Client: The target is a DNA repair protein from Pseudomonadota, perhaps only one domain of it: MNTMTVDDFHATIEFDPELDMFRGEILGLNGGADFYGKNPKELRTELKRSLQTFLDVCKEKGIEPRRHIA
The binder is a nanobody, and this is its starting sequence: EVQLLESGGGLVQPGGSLRLSCAASGRSGDIKIYGWFRQAPGKGREFVATISWVGDRTYYGDSVKGRFTISRDNSKNTAYLQMNSLRAEDTAVYYCAASLIYTRRIRDEASYYYWGQGTQVTVSS

Modelled complex:
């Protein structure tokens, strides 16, 4: 399981053997929004939840959510 | 929407111990990561320790590994930093930090969106 996409956000997926779970990392953010799940359905749910939380925090703090091109 | 309040700082002799607490309020039930950072006079802010909610995974800065222990109590929405074998170079203002979002960049202060006001730790003979 390598990548996953939701709402034009791409995430990489890798297995975490210590937790016996998959970890996702959403790419291209001005910050980080990782998520965890045991299967693809949980991963998509947690991706959406983590992304929304990140966007909410960005709005609260006045942060541009996407990484700037230097 | 998250407020953090540090306590437990003070003056201690070399070799002594202190326990810092970070009480969280507001949206504190959603915290995924607690971190501790410190800033000595004239220096930048230094990563000390972090604990992630998933698996209670802990990470430490090289200068404190083996001497400091981070922990948390979910029922109290509180993080702790147990500091043992204190040295003069541990003198600093210690800051509690938190994120509602997981990240592997746990050493980067930009990963933490909520910060306490700091508590002074002074190690002096």
């Amino acid at each position: 399981m390598n990548t996953m996409t939701v709402d034009d956000f791409h995430a990489t997926i890798e297995f975490d053997p210590e937790l016996d779970m998959f970890r996702g990392e959403i790419l291209g953010l001005n910050g980080g929004a990782d998520f965890y799940g045991k299967n693809p359905k949980e991963l998509r749910t947690e991706l959406k939840r983590s992304l929304q939380t990140f966007l909410d925090v960005c709005k609260e703090k006045g942060i541009e959510p996407r990484r700037h091109i230097a | 929407e998250v407020q953090l309040l540090e306590s437990g700082g003070g003056l201690v002799q070399p070799g002594g111990s202190l326990r810092l607490s970070c009480a969280a309020s507001g949206r504190s039930g959603d915290i995924k990561i607690y971190g501790w950072f410190r800033q000595a006079p004239g220096k930048g802010r230094e990563f000390v320790a972090t604990i992630s909610w998933v698996g209670d995974r802990t990470y430490y800065g090289d200068s404190v590994k083996g001497r400091f222990t981070i922990s948390r109590d979910n029922s109290k929405n509180t993080a702790y930093l147990q500091m043992n074998s204190l040295r003069a170079e541990d003198t600093a203002v210690y800051y509690c930090a938190a994120s509602l979002i997981y990240t592997r960049r746990i050493r980067d202060e930009a990963s933490y969106y909520y910060w306490g006001q700091g508590t002074q730790v002074t190690v002096s003979s």
Both chains are numbered sequentially from their first residue. Where on the target does the nanobody sit?

Consultant: It covers a mixed surface. Target helices offer Ser50, Thr53, Phe54, Val57, Glu60 and Lys61. Strands add Glu14, Asp16, Met21, Arg23, Glu25 and Tyr36, and loops bring Glu18, Leu19, the stretch from Gly31 to Asp34, and Ile63. So there are greasy patches, several acids and a few bases. The nanobody meets them mostly with CDR3, helped by CDR2. None of this is measured: structures and binding effects alike are model predictions, and experiments could disagree.

Client: The first candidate changes Arg57 to Lys in CDR2 and Tyr102 to Trp in CDR3. What do the old residues do?

Consultant: Arg57 forms salt bridges with target Asp16 and Glu18 and lies against Leu19. Tyr102 pairs backbone to backbone with target Asp34 and rests on Asp34 and Tyr36. The double edit is predicted to impair binding, so the baseline stays. Lys57 keeps only the Glu18 salt bridge, and Trp102 keeps the backbone pairing but loses Tyr36. The weaker grip on the acids may contribute, though the two edits can't be separated.

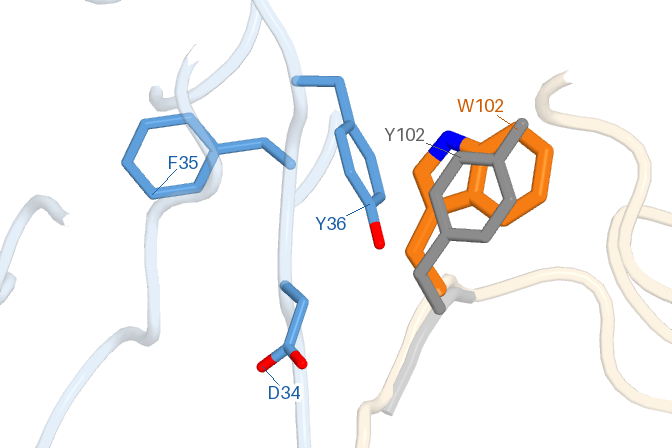
Tyr102 to Trp beside target residues Asp34, Phe35 and Tyr36, with the old side chain gray, the new one orange and the target's residues blue. Each close-up shows one of several predicted models, with close polar atoms joined by dashes; a bond that most other predictions lack is treated as absent in the text.

Client: Next come four edits: Asp56 to Asn in CDR2, and Ser99 to Ala, Ile101 to Phe and Arg105 to Asp in CDR3.

Consultant: Asp56 and Ser99 have no steady contact with the target. Ile101 nestles against target Ala33, Thr53 and Phe54, while Arg105 sits near a like charge, target Arg67. Together the edits are predicted to make the nanobody bind worse, and none is kept. Phe101 trades Thr53 for Gly32, Asp105 touches nothing steadily, and Tyr113 loses target Ile63. Binder Arg27 does gain a salt bridge with target Asp56. The bulkier Phe may fit less well, but four edits at once leave that open.

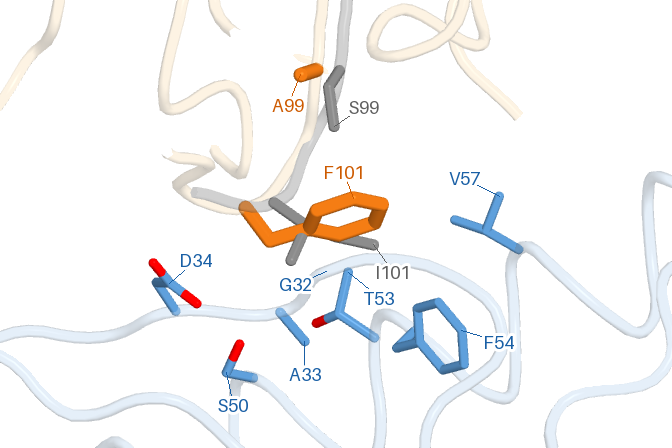
Ile101 to Phe and Ser99 to Ala, near target residues Gly32, Ala33, Asp34, Ser50, Thr53, Phe54 and Val57.

Client: What about two CDR2 edits, Val54 to Gly and Arg57 to His?

Consultant: Val54 fills space against target Leu19 and Tyr36, and Arg57 holds Asp16 and Glu18. This candidate, too, is predicted to bind worse than the baseline, which is unchanged. Gly54 makes no steady contact, and His57 keeps Leu19 but neither salt bridge. Lost greasy surface and lost charge pairing are both plausible causes, and the pair doesn't say which matters more.

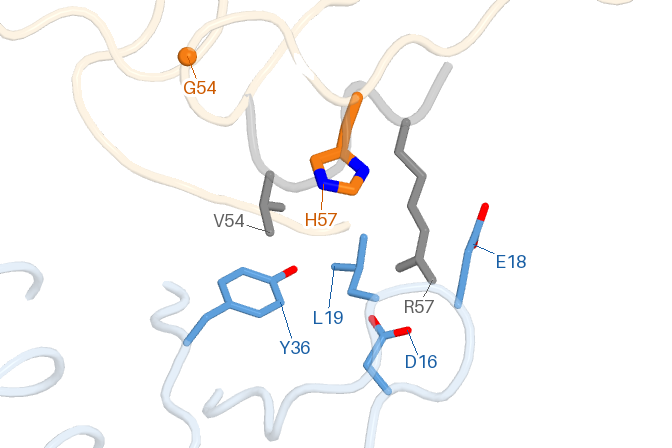
Arg57 to His and Val54 to Gly, near target residues Asp16, Glu18, Leu19 and Tyr36.

Client: Now a single edit, Arg105 to Ile in CDR3. Its only noted neighbor is the like-charged Arg67 on the target.

Consultant: On charge alone, one might expect relief. Instead, the edit is predicted to impair binding severely, and Arg105 stays. The model can't place the variant with any confidence, so there are no new contacts to read. The old contacts don't explain the size of the drop either.

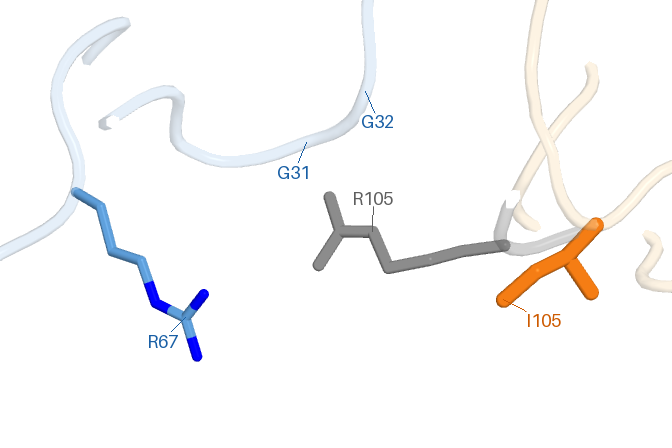
Arg105 to Ile, near target residues Gly31, Gly32 and Arg67.

Client: Tyr102 again, this time alone and to Ser. That removes the whole ring that rests on target Asp34 and Tyr36.

Consultant: Binding is predicted to be about the same, so the edit isn't carried forward. Ser102 keeps the backbone pairing with Asp34 and still touches that residue, but no longer reaches Tyr36. The likely reading is that the backbone link, which needs no particular side chain, matters more here than the ring.

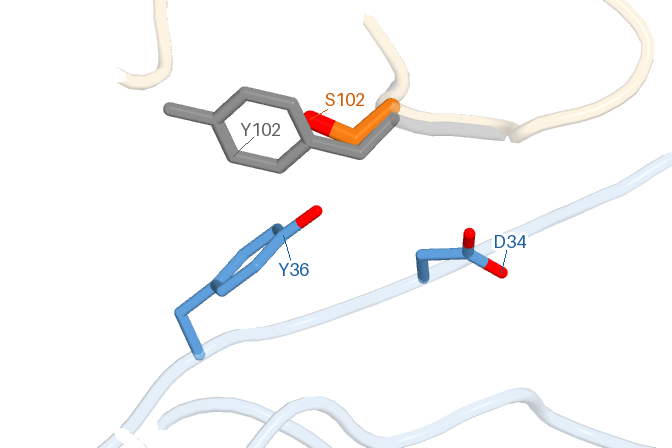
Tyr102 to Ser, near target residues Asp34 and Tyr36.

Client: Then two CDR3 edits: Ile101 to Gln and Tyr113 to Phe.

Consultant: Ile101 sits in the pocket formed by Ala33, Thr53 and Phe54. Tyr113 covers target Val57 and Ile63, and its backbone hydrogen-bonds to Lys61. The pair is predicted to leave binding essentially level, and the baseline stands. Gln101 keeps the old neighbors, adds Gly32, and hydrogen-bonds to Ser50, including its backbone. Phe113 keeps every contact of Tyr113, which suggests that the ring matters there more than its hydroxyl.

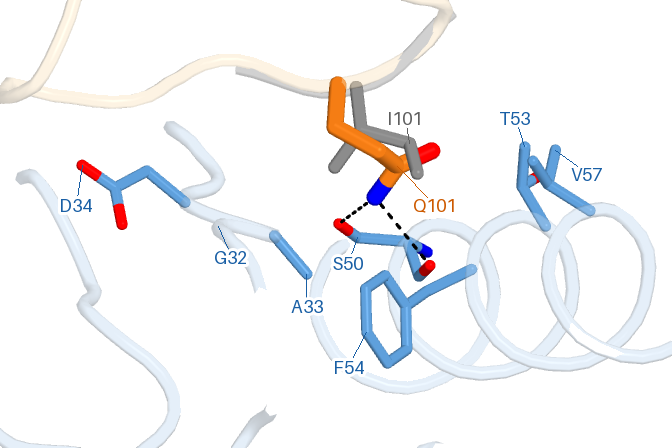
Ile101 to Gln, near target residues Gly32, Ala33, Asp34, Ser50, Thr53, Phe54 and Val57.

Client: Another pair: Gly55 to Thr in CDR2 and Tyr113 to Leu in CDR3.

Consultant: Gly55 only grazes target Leu19, whereas Tyr113 has the Val57, Ile63 and Lys61 contacts just described. The candidate is predicted to bind far worse, and neither edit is kept. With no trustworthy placement, its new contacts are unknown. Losing the aromatic ring may hurt, but the added bulk at Gly55 could equally be to blame.

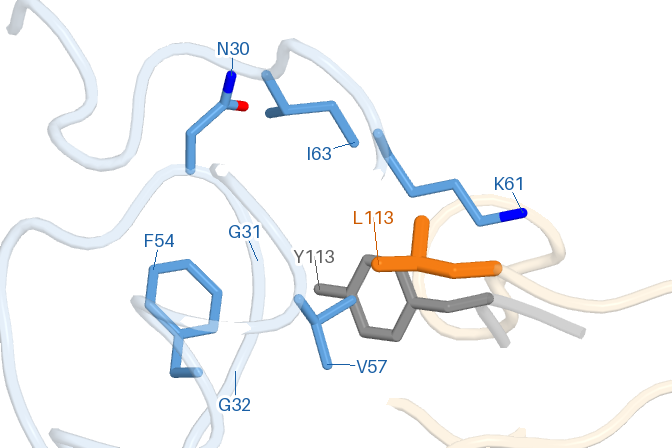
Tyr113 to Leu, near target residues Asn30, Gly31, Gly32, Phe54, Val57, Lys61 and Ile63.

Client: Here are four edits: Arg57 to Tyr in CDR2, with Ile101 to Met, Arg104 to His and Tyr114 to Phe in CDR3.

Consultant: Arg57 and Ile101 act as before. Arg104 lies against target Arg23, a like charge, while its backbone hydrogen-bonds to Asp34. Tyr114 hydrogen-bonds to Glu60 and touches Glu60 and Lys61. The set is predicted to bind about as well as the baseline, which is kept. Tyr57 rests on Glu18 and Leu19 without salt bridges, Met101 adds Val57, His104 hydrogen-bonds to Glu25, and Phe114 keeps only Lys61. Gains and losses may offset each other.

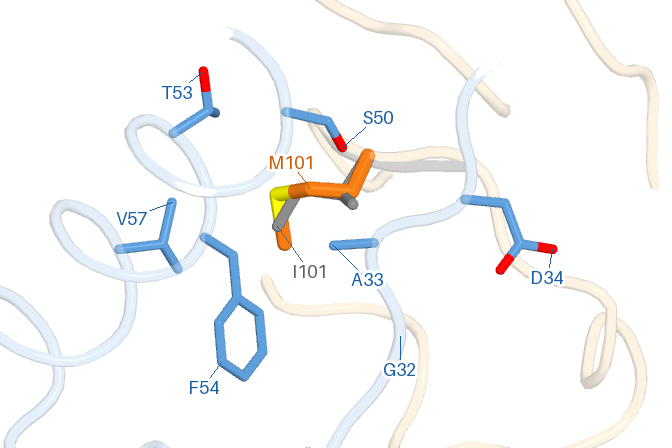
Ile101 to Met, near target residues Gly32, Ala33, Asp34, Ser50, Thr53, Phe54 and Val57.

Client: Four more: Val54 to Arg in CDR2, then Leu100 to Trp, Tyr102 to Lys and Tyr114 to Val in CDR3.

Consultant: Val54 covers Leu19 and Tyr36, Leu100 just brushes target Thr53 and Val57, and the two tyrosines hold their usual places by Asp34, Tyr36, Glu60 and Lys61. Binding is predicted to be much worse, so all four are dropped. The model offers no reliable pose. Putting a charge where Val54 meets greasy surface is a reasonable suspect, but not an isolated one.

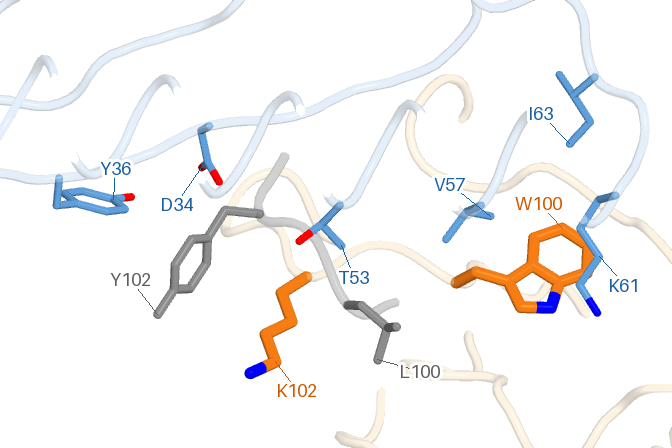
Tyr102 to Lys and Leu100 to Trp, near target residues Asp34, Tyr36, Thr53, Val57, Lys61 and Ile63.

Client: Val54 by itself, then, to Trp. Does a larger greasy side chain suit Leu19 and Tyr36?

Consultant: Not according to the model: the edit is predicted to impair binding, and Val54 remains. Trp54 still touches Tyr36 but exchanges Leu19 for Met21. The site is greasy enough for Trp, so its size is the likelier problem.

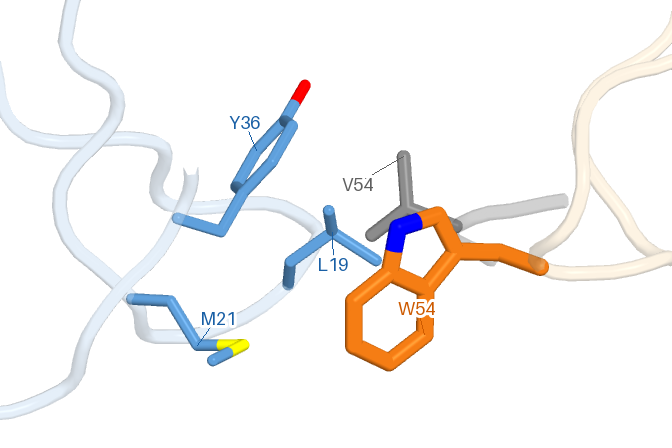
Val54 to Trp, near target residues Leu19, Met21 and Tyr36.

Client: Next, Leu100 to Arg together with Tyr113 to Leu, both in CDR3.

Consultant: Leu100 barely meets Thr53 and Val57, and Tyr113 covers Val57 and Ile63. This candidate is predicted to bind worse, so the baseline holds. Arg100 gains a salt bridge with target Glu60 and rests on Thr53. Leu113 keeps Val57 and the backbone bond to Lys61 but loses Ile63, and Tyr114 no longer lies against Glu60. The new salt bridge apparently doesn't make up for the losses.

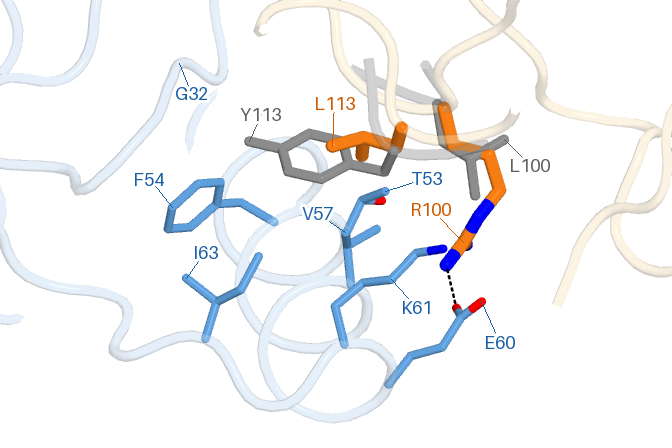
Tyr113 to Leu and Leu100 to Arg, near target residues Gly32, Thr53, Phe54, Val57, Glu60, Lys61 and Ile63.

Client: And a heavily charged set: Val54 to Arg in CDR2, with Leu100 to Lys, Tyr113 to Lys and Tyr114 to Asp in CDR3?

Consultant: These replace Val54 on Leu19 and Tyr36, the light touch of Leu100, and both tyrosines over Val57, Ile63, Glu60 and Lys61. The prediction is a large loss of binding, and nothing carries over. Again no dependable pose emerges. Charges in place of greasy and aromatic side chains probably suit this surface poorly, though no single edit can be blamed.

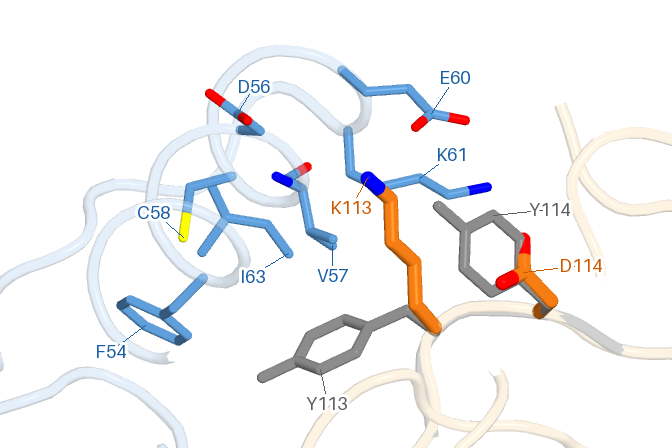
Tyr113 to Lys and Tyr114 to Asp, laid onto the earlier design's pose, near target residues Phe54, Asp56, Val57, Cys58, Glu60, Lys61 and Ile63.

Client: Back to Ile101, which touches Ala33, Thr53 and Phe54. The candidate changes it to Val and nothing else.

Consultant: This edit is predicted to improve binding, and Val101 joins the baseline. It touches the same three target residues, so the contact list doesn't account for the gain. Perhaps the slightly smaller side chain fits the pocket more easily.

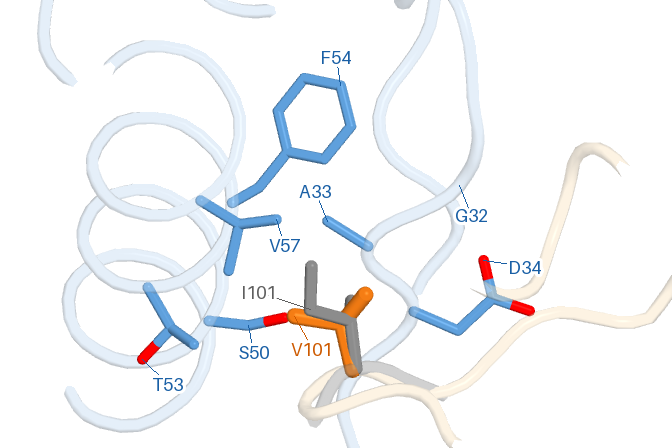
Ile101 to Val, near target residues Gly32, Ala33, Asp34, Ser50, Thr53, Phe54 and Val57.

Client: With Val101 in place, Thr103 to Val in CDR3 is next. Thr103 just grazes target Gly32 and Asp34.

Consultant: No real change in binding is predicted, so Thr103 stays. Val103 rests on Gly32 and its backbone hydrogen-bonds to target Arg23. Nearby, Arg104 gains a salt bridge with Asp34 and touches Glu25. Why these extra contacts bring no predicted benefit isn't clear.

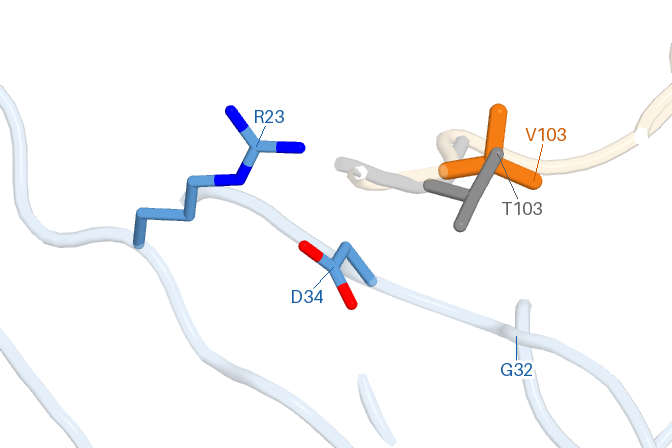
Thr103 to Val, near target residues Arg23, Gly32 and Asp34.

Client: Now Arg57 to Pro in CDR2, paired with Thr103 to Gly in CDR3.

Consultant: Arg57 still has its salt bridges to Asp16 and Glu18 and its place against Leu19, while Thr103 adds little. The pair is predicted to bind worse, leaving the baseline as it was. Pro57 has no steady contact, and Gly103 only skims Arg23, Gly32 and Asp34. The missing positive charge is the likelier cause, although Gly103 may contribute.

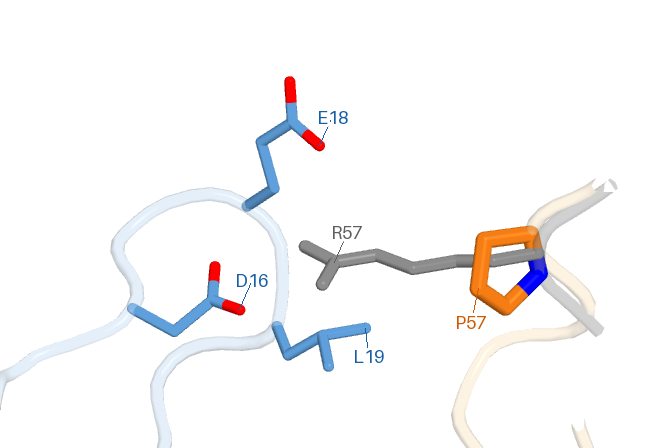
Arg57 to Pro, near target residues Asp16, Glu18 and Leu19.

Client: What of Arg104 to Asn in CDR3, as a single edit?

Consultant: In the current baseline, Arg104 forms a salt bridge with target Glu14 and lies against Arg23 despite the like charge. Replacing it is predicted to impair binding, so Arg104 is retained. Asn104 has a backbone hydrogen bond to Asp34 but no salt bridge. Losing the charge pairing with Glu14 fits that result.

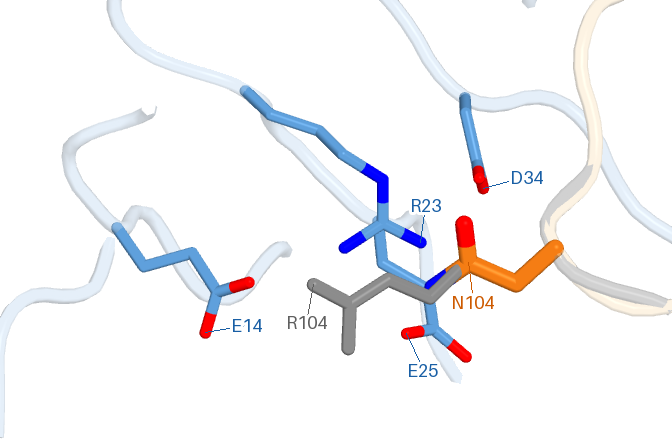
Arg104 to Asn, near target residues Glu14, Arg23, Glu25 and Asp34.

Client: Two residues without steady target contact come next: Asp30 to Glu in CDR1 and Ser52 to Leu in CDR2.

Consultant: The pair is predicted to bind better, and both edits enter the baseline. Glu30 still touches nothing steadily, and Leu52 only skims target Tyr36. Meanwhile, Arg57 comes near the like-charged Arg23, and Leu100 loses Val57. These contacts don't explain the improvement, and the two edits weren't separated.

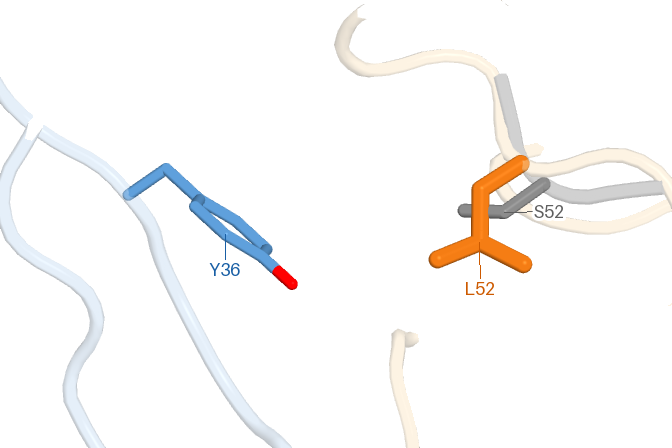
Ser52 to Leu, near target residue Tyr36.

Client: Then four edits around the edge: Arg27 to Thr and Gly29 to Ser in CDR1, Trp53 to Glu in CDR2, and Ile106 to Val in CDR3.

Consultant: Only Arg27 comes near the target, brushing Thr53. The set is predicted to improve binding, and all four edits are adopted. None of the new residues makes steady contact. Arg57 no longer sits close to target Arg23, which may ease some repulsion, but the contacts otherwise leave the gain unexplained.

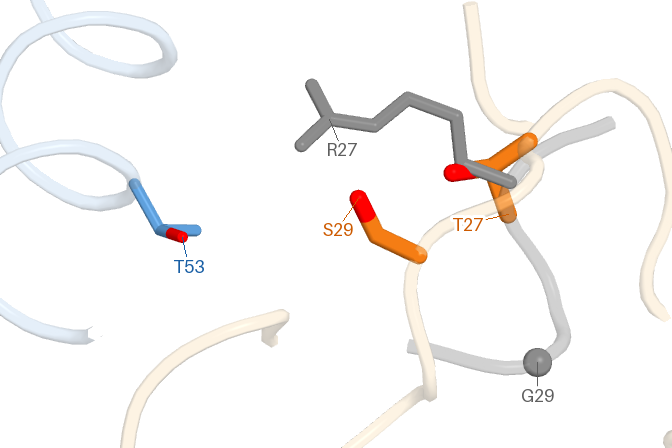
Arg27 to Thr and Gly29 to Ser, near target residue Thr53.

Client: Which design is best overall, and how does it compare with the start?

Consultant: The best is the baseline as it now stands, carrying Thr27, Ser29, Glu30, Leu52, Glu53, Val101 and Val106. It is predicted to bind far better than the starting design, and the model is confident of its interface. The full sequence is: EVQLLESGGGLVQPGGSLRLSCAASGTSSEIKIYGWFRQAPGKGREFVATILEVGDRTYYGDSVKGRFTISRDNSKNTAYLQMNSLRAEDTAVYYCAASLVYTRRVRDEASYYYWGQGTQVTVSS

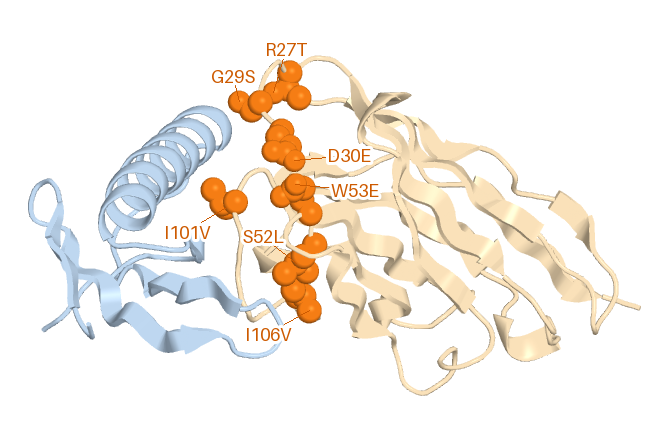
The whole final complex, with the target pale blue, the binder pale orange and the side chains that differ from the start shown as orange spheres.

Client: So what does this target want from a binder?

Consultant: The predictions favor a compact greasy residue at 54, facing Leu19 and Tyr36. Val serves; Trp alone is worse, and Gly and Arg appear only in losing combinations. At 101, against Ala33, Thr53 and Phe54, Val is the one clear gain. Gln and Met appear in sets that hold level, Phe in one that loses.

Position 57 favors Arg, facing Asp16 and Glu18. Lys, His and Pro all come in worse pairs, though Tyr is tolerated within a larger set. Arg104 also earns its place: Asn alone is worse, while His appears in a set that breaks even. Arg105 should stay, even though its contacts don't say why.

At 113, an aromatic ring over Val57 and Ile63 looks best. Phe is tolerated alongside Gln101, whereas Leu and Lys occur only in losing sets. Tyr114 suits Glu60 and Lys61, with Phe possible and Val or Asp doubtful. At 102, the backbone link to Asp34 seems to matter most, since Ser alone holds level.

Avoid scattering charges over the greasy patches, and don't assume that more contacts mean better predicted binding. Residues away from the interface deserve attention too: edits there accompany two of the three predicted gains, for reasons the contacts don't reveal.